# Side-chain preferences of a minibinder against an Actinomycetospora HAD hydrolase

A surface rich in alanine and glycine gives a binder little to grip, and charged residues nearby are costly to bury without a partner. This is the problem posed by a largely helical site on the phosphoglycolate phosphatase-like HAD superfamily hydrolase from Actinomycetospora, where small side chains lie among aromatic and charged ones.

Target sequence: MVDHVVWDWNGTLLADVHAVVDASAAGLAAVGVDARLDLERYRSTFRRPLRTFYADLVGRDVGEDEWVRLNAVFGAHYRYVEPALSLAAGATDALERFADAGFGQSVLSMLAHDVLHATLGRRGLHDWFARVDGDHHHDGRSKAAALAEHLEVLRLDPAGVVLVGDTLDDAAATAAVGCACVLVAEHSTHHAADLRTAAPVVATLPEAVEHVLALR

The starting minibinder has 68 residues: MKKRLVIKVEGGELIVDDEFLDYIGLEDFSKDPEEGIKEVQEEYSKKHNVSYENFLRMASSVGEIYQS

Folding the sequences together gives this model.
């Protein structure tokens, strides 16, 4: 029945959650706040819209000029560290196990399309994937719409697809399209309790492999 | 030249391309974020005529890419 895995990138295959927390802390420092931000505080405070999340962390509204500076410093810090970030533990083994089990594999991320291709290219990962889609439109299109298009191009029935991701957006996209979802908590920006409200949650990529193989 | 992000501003457009992305990642900003990004802006401005405010908007778009 299930024979195709759609992978998220950030926080799923890429172990970047600490880089996100560190970049957020750097952004807060740029607006005069030493939040002493760690992953638990990040996850326990996190909500959308992101400007509201930061307002909760600072205890006041974030002005427009402050938001621009915060985001600029976030972006600069993240770009500084991104080339050295590792794949999540067990990511290569997961790719191999799904290939050995006869699964098709692809990537869908809301990261800008050219940025996604560059980071996958630097890591030599393209050959694993039948298709790699980042955000093509930059117009606020939902991940659900992107997932529907991704599966249409691949000529895949959603009933045969599982998405492995790490966010509430991943769960919402799969619910809207009608495919299975498993969320990996290890590198998620979300608290695991919040993820469990939306989809099955596992701690690690090896556990995600076991979950997906049990769906066949 | 890679795909660009375009930011509309009063009087024109700002282009975020691969060269900008390389410059924005030159420094670790964690200890002095405002000074670090200003240093990167000054290095970028040797080849490009960009104000500090417009550089911040370009850099902010990179932040939005990674945390949206």
């Amino acid at each position: 029945m299930v024979d195709h895995v759609v992978w998220d990138w950030n926080g799923t295959l890429l172990a970047d959650v600490h880089a996100v927390v560190d970049a957020s802390a750097a952004g807060l420092a740029a607006v005069g706040v030493d939040a002493r931000l760690d992953l638990e505080r990040y996850r326990s405070t996190f909500r959308r819209p992101l400007r509201t999340f930061y307002a909760d962390l600072v205890g006041r509204d974030v002005g427009e000029d402050e938001w621009v500076r915060l985001n600029a410093v976030f972006g600069a810090h993240y770009r500084y560290v991104e080339p050295a970030l590792s794949l999540a533990a067990g990511a290569t083994d997961a790719l191999e196990r799904f290939a050995d089990a006869g699964f098709g594999q692809s990537v869908l991320s809301m990261l800008a399309h050219d940025v996604l291709h560059a980071t996958l290219g630097r890591r030599g990962l393209h050959d694993w994937f039948a298709r790699v889609d980042g955000d093509h439109h930059h117009d606020g299109r939902s991940k659900a719409a992107a997932l529907a298009e991704h599966l249409e191009v691949l000529r895949l029935d959603p009933a045969g697809v599982v998405l492995v991701g790490d966010t509430l957006d991943d769960a919402a996209a799969t619910a809207a399209v009608g495919c299975a979802c498993v969320l990996v908590a290890e590198h998620s920006t979300h608290h695991a309790a919040d993820l469990r409200t939306a989809a099955p949650v596992v701690a690690t990529l090896p556990e995600a492999v076991e979950h997906v193989l049990a769906l066949r | 030249m890679k795909k660009r992000l375009v930011i509309k501003v009063e009087g024109g457009e700002l282009i975020v391309d691969d060269e900008f992305l390389d410059y924005i990642g030159l420094e670790d900003f964690s200890k002095d974020p405002e000074e670090g990004i200003k240093e990167v802006q000054e290095e970028y401005s040797k080849k490009h005529n960009v104000s500090y405010e417009n550089f911040l908007r370009m850099a902010s778009s990179v932040g939005e890419i990674y945390q949206s």

All structures and outcomes here are computed with a structural model, and although plausible, they remain untested by experiment. Each round mutates the binder and compares the variant with the baseline, the best design up to that point.

## Round 1: F29S

Predicted affinity falls with the loop mutation F29S. The phenylalanine rests against target A76, whereas the serine makes a backbone hydrogen bond to target R69 in a shifted pose. Salt bridges form elsewhere with target R69 and R79, but binder I24 also leaves A76. The new polar contacts apparently do not repay the lost nonpolar cover.

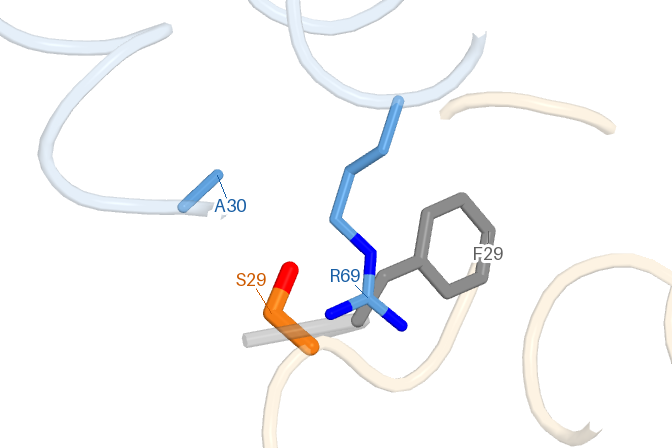
F29S near target A30 and R69, with the old binder laid onto the new pose, the old side chain gray, the new one orange and target residues blue. Each close-up shows one of several predicted models, with close polar atoms joined by dashes; only those that persist from model to model count as bonds in the text.

## Round 2: I37D

I37D, in helix 2, lowers predicted affinity sharply. The isoleucine lies against target A72, and the variant cannot be placed reliably on the target. Aspartate probably suits this spot poorly because an alanine methyl group offers its charge nothing in exchange for lost water.

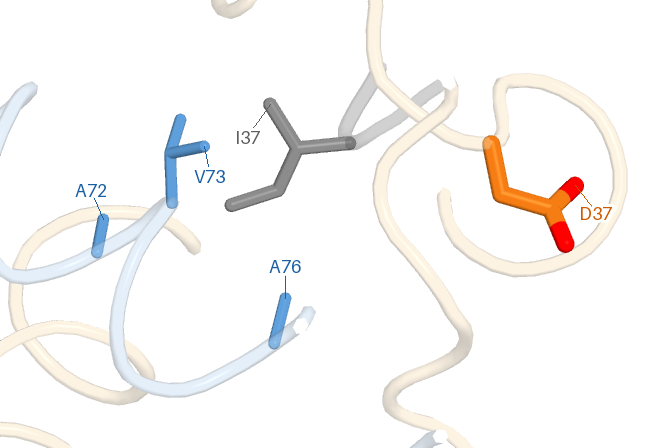
I37D laid onto the earlier pose, beside target A72, V73 and A76.

## Round 3: V62P

A large fall in predicted affinity follows V62P in helix 3. Valine contacts target G75 and R79, while the proline variant has no dependable binding geometry. Proline lacks the amide hydrogen that helical hydrogen bonding requires, so it may distort a helix that supplies much of the interface.

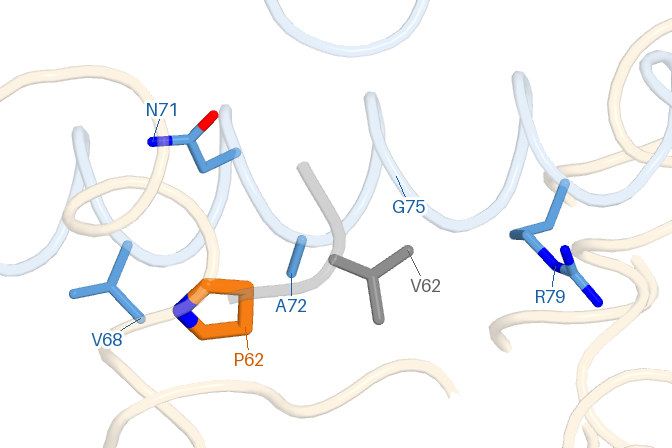
V62P laid onto the earlier pose, near target A72, G75 and R79.

## Round 4: E64H

With E64H in helix 3, predicted affinity falls. Glutamate only grazes target W67 and N71, and histidine grazes N71 alone. Farther away, binder K3 loses its packing against target D114, and binder P33 leaves target A30. The faint local contacts do not readily explain the result.

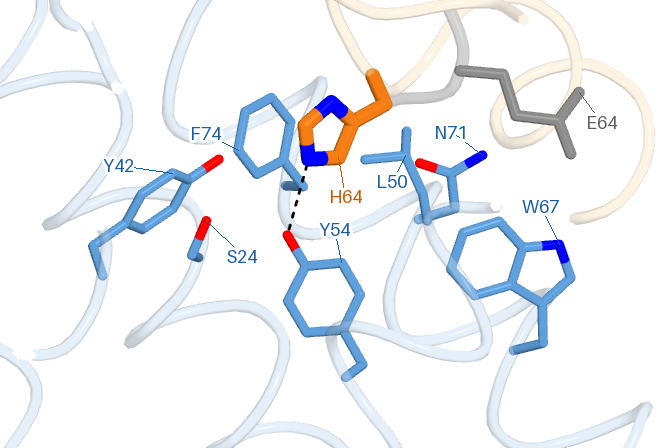
E64H with target residues including Y54, W67 and N71.

## Round 5: A59L and V62R

Together, the helix 3 mutations A59L and V62R reduce predicted affinity. Leucine keeps the alanine's contact with target A72, while arginine trades the valine's packing on target G75 and R79 for a salt bridge to target D114. The binder shifts, and its L21 loses a backbone hydrogen bond to R79. Added bulk at either position could be responsible.

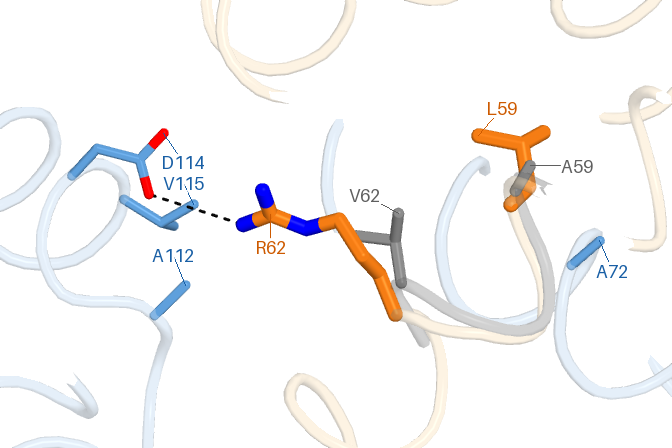
A59L and V62R near target A72, A112, D114 and V115, with the old binder laid onto the new pose.

## Round 6: I24L

Predicted affinity rises with I24L in helix 1, and this variant replaces the start as the baseline. Isoleucine touches target A76 and R79, but leucine touches only A76. Binder E64 gains packing against target N71 as binder K3 loses its packing against target D114. The contacts offer no clear explanation, though leucine's greater preference for helices may contribute.

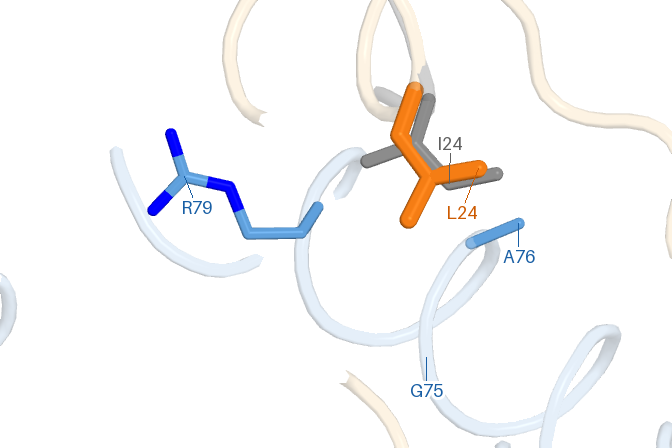
I24L beside target G75, A76 and R79.

## Round 7: E27W and G63H

Combining E27W in a loop with G63H in helix 3 makes predicted affinity fall steeply. In the baseline, binder E27 skims target Y80 and binder G63 skims target N71, F74 and G75. The variant finds no convincing pose. Histidine may not fit where glycine approaches the target helix, but the tryptophan could also be at fault.

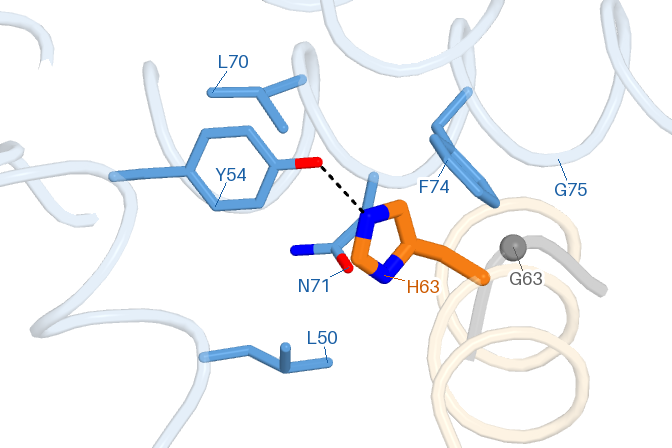
G63H with target residues including N71, F74 and G75.

## Round 8: I65K

I65K, in helix 3, leaves predicted affinity essentially unchanged and is not carried forward. Isoleucine's nonpolar contacts with target L111 and A112 give way to a salt bridge with target D135 and a hydrogen bond to target H138. These polar gains seem roughly to offset the lost packing.

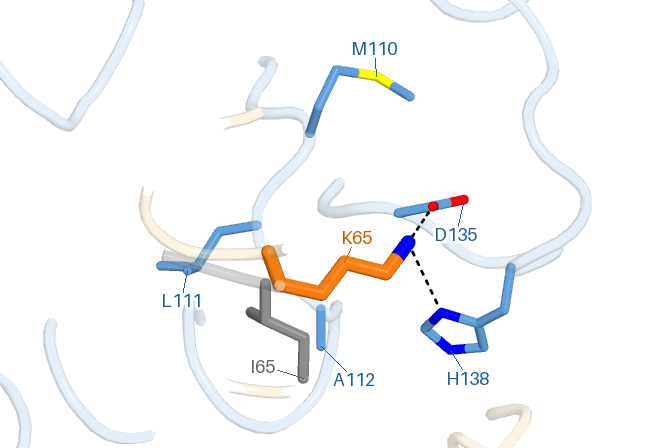
I65K among target L111, A112, D135 and H138.

## Round 9: K2N and Q67F

Predicted affinity falls a long way when the loop mutation K2N accompanies Q67F in helix 3. Binder K2 hardly reaches target D114, whereas binder Q67 hydrogen-bonds to target Y54 and N71 and lies against target Y54 and F74. No reliable pose emerges for the variant. Phenylalanine cannot make those hydrogen bonds, so it is the likelier cause, although the two mutations are not separated.

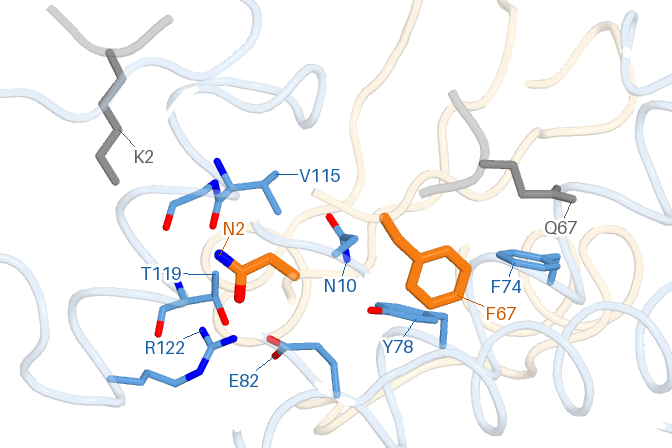
K2N and Q67F laid onto the earlier pose, with target residues including F74, Y78 and V115.

## Round 10: Q67V

Q67V alone also brings a large fall in predicted affinity. The variant's placement is uncertain, and valine has neither the glutamine's reach nor the amide that bonds to target Y54 and N71. Together with the previous round, this suggests that nonpolar surface cannot stand in for that amide.

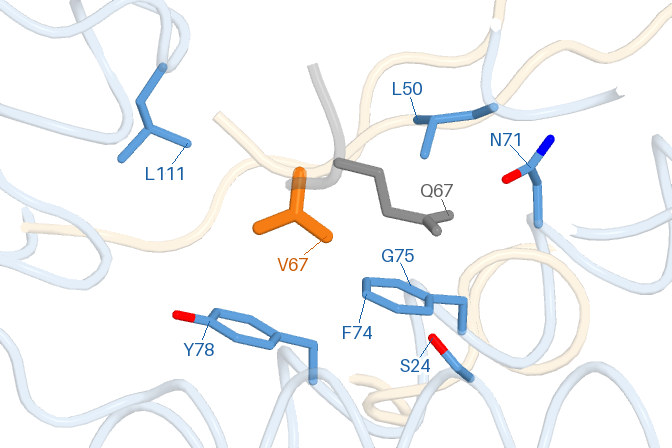
Q67V laid onto the earlier pose, near target L50, N71 and F74.

## Round 11: G25K and I65K

G25K in helix 1, paired with I65K, greatly lowers predicted affinity. Glycine lightly touches target R79 and Y80, and its replacement only brushes R79. Binder K65 now lies against target A112 and V115 and pairs with target D114. Binder D22 loses its salt bridge to R79, and binder L24 leaves target A76. Since I65K alone is neutral, G25K or the combination is implicated, perhaps through bulk and positive charge beside R79.

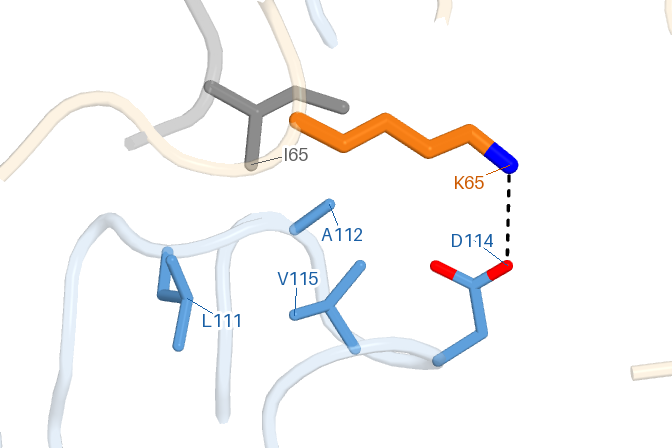
I65K beside target L111, A112, D114 and V115.

## Round 12: I37W

Under I37W in helix 2, predicted affinity falls sharply. Isoleucine makes only glancing contact with target A72 and V73 in this baseline. Tryptophan presses against both, but binder S60 loses contact with target N71. The large ring may prop the surfaces apart or disturb the binder's own packing.

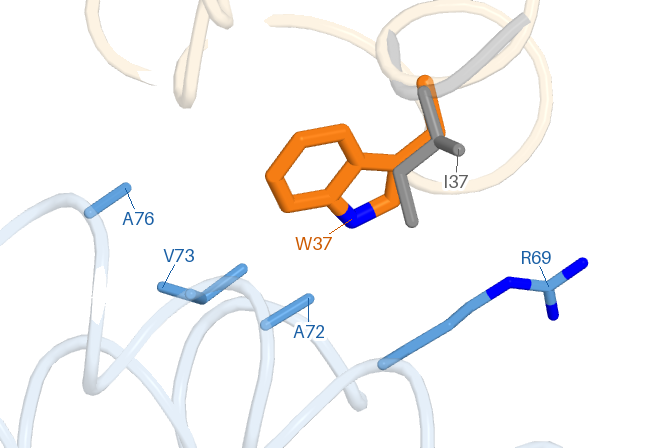
I37W near target R69, A72, V73 and A76, with the old binder laid onto the new pose.

## Round 13: K3F and E34L

K3F in the N-terminal loop and E34L in helix 2 raise predicted affinity, and both join I24L in the baseline. Position 3 exchanges a backbone hydrogen bond to target D114 for packing against target A112, D114 and V115. Position 34, previously without a steady partner, reaches target A30. Both plausibly bury more nonpolar surface, but their separate contributions are unknown.

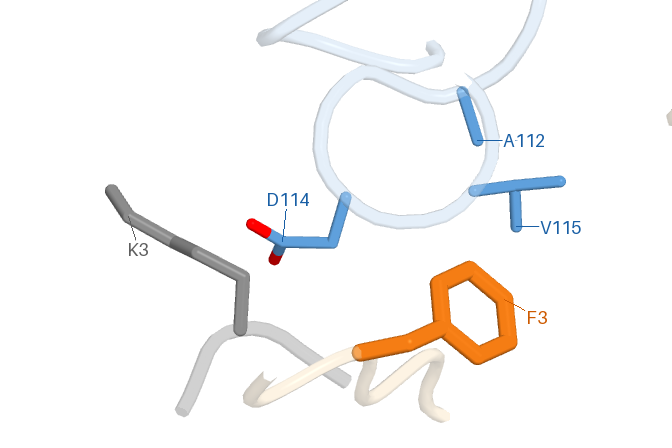
K3F near target A112, D114 and V115, with the old binder laid onto the new pose.

## Round 14: E27M

The loop mutation E27M produces a rise in predicted affinity and enters the baseline. Glutamate scarcely meets target Y80, whereas methionine settles on target A76. Binder F29 gains contacts with target H77 and Y80 as binder D28 leaves Y80. A flexible, uncharged side chain appears to extend the nonpolar cluster around A76.

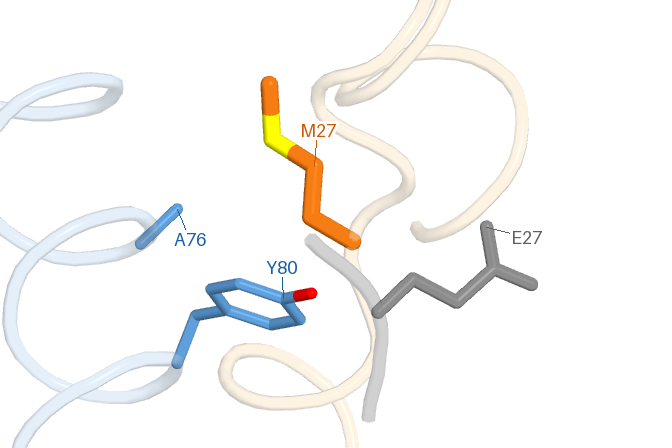
E27M beside target A76 and Y80.

## Round 15: I37W and S60K

Predicted affinity falls heavily when I37W is combined with S60K in helix 3. Tryptophan adds target V73 to the isoleucine's contact with target A72, while binder P33 loses V73. Lysine keeps the serine's contacts with target V68 and N71 but gives up A72. I37W alone is very costly on an earlier baseline and may suffice here, so the effect of S60K remains unresolved.

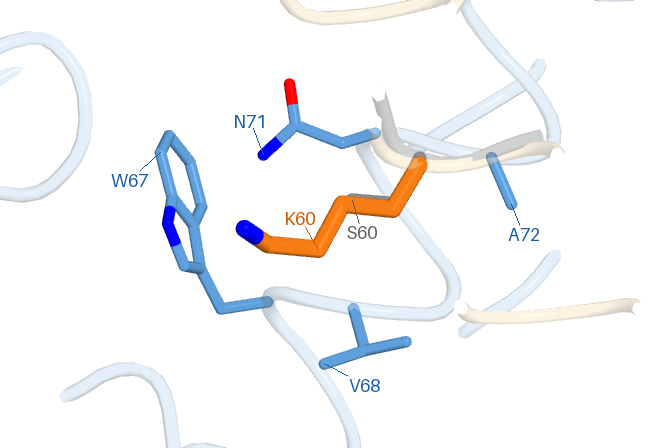
S60K near target W67, V68, N71 and A72.

## Round 16: Y66M

Y66M, in helix 3, lowers predicted affinity. Tyrosine nestles among target Y78, R79, L111 and V115 and hydrogen-bonds to R79. Methionine retains Y78 and L111 and adds target F74, but loses V115 and both interactions with R79. The pocket seems to prefer a broad ring with a polar tip.

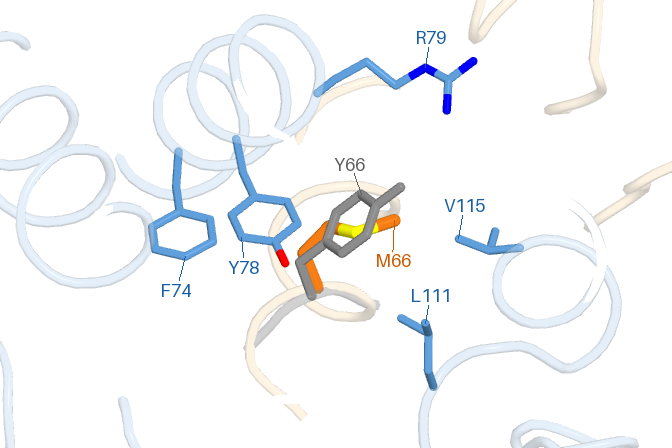
Y66M among target F74, Y78, R79, L111 and V115.

## Round 17: A59M

A fall in predicted affinity accompanies A59M in helix 3. Both residues touch target A72, yet binder D22, L24 and S60 lose their respective contacts with target R79, A76 and N71. The longer side chain probably hinders close approach, a reading consistent with the leucine-containing variant of round 5.

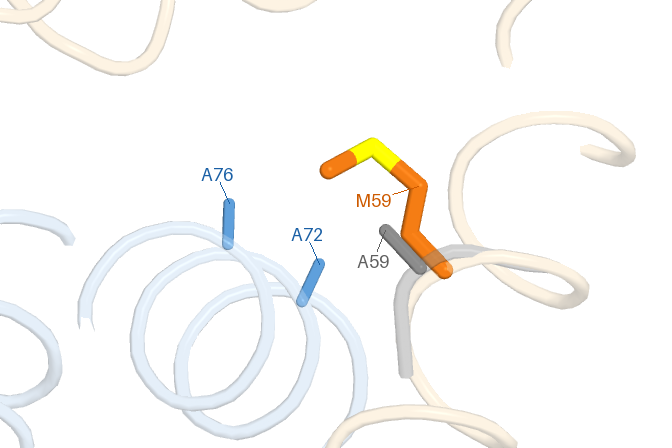
A59M beside target A72 and A76.

## Round 18: L34R and I37V

Predicted affinity falls with L34R and I37V, both in helix 2. Arginine keeps the leucine's contact with target A30 but loses that with target R69, possibly through charge repulsion. Valine gives up the isoleucine's packing on target A72 and only grazes target V73. Either loss could account for the outcome.

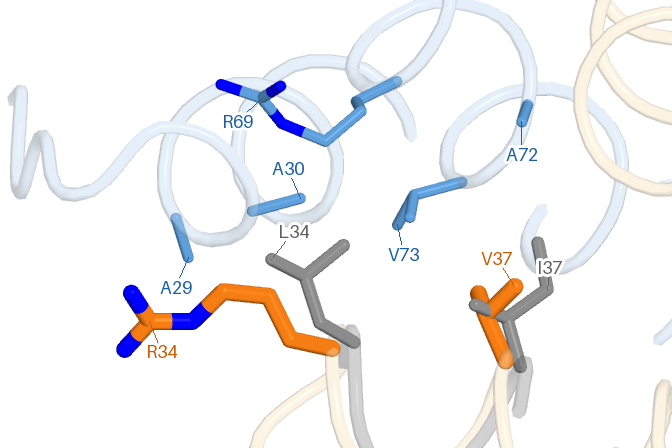
L34R and I37V near target A30, R69, A72 and V73.

## The final design: K3F, I24L, E27M and E34L

The best design is the baseline set in round 14. Its predicted affinity is far above that of the start, and its interface is modelled with confidence.

Final sequence: MKFRLVIKVEGGELIVDDEFLDYLGLMDFSKDPLEGIKEVQEEYSKKHNVSYENFLRMASSVGEIYQS

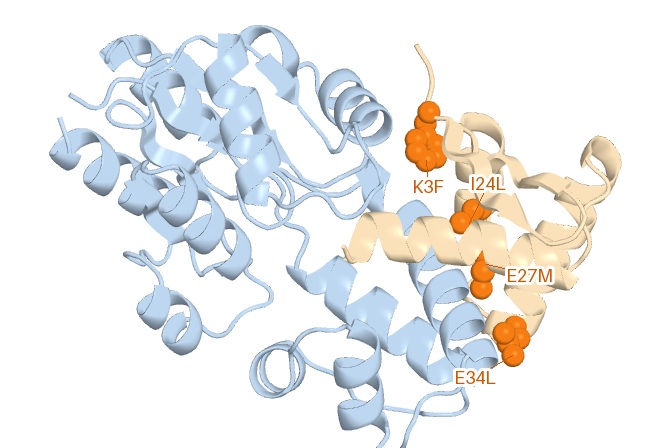
The whole final complex, with the target pale blue, the binder pale orange and side chains that differ from the start as orange spheres.

## What the target asks of a binder

The predictions favor nonpolar cover over the target's small residues. Binder L24, M27 and F29 surround target A76, binder L34 reaches target A30, and binder F3 lies across target A112 and V115, although F3 and L34 are supported only as a pair.

They also favor specific polar contacts. Binder Q67 hydrogen-bonds to target Y54 and N71, while target R79 takes a hydrogen bond from the aromatic binder Y66 and a salt bridge from binder D22. Position 65 is more permissive, accepting lysine for isoleucine as a single mutation.

Near target A72 and G75, modest size is preferred, with isoleucine at binder position 37, alanine at 59 and valine at 62. The predictions argue against aspartate or tryptophan at 37, added bulk at 59 and proline at 62. Keeping binder G25, S60 and G63 small also appears prudent, though that advice rests only on paired mutations.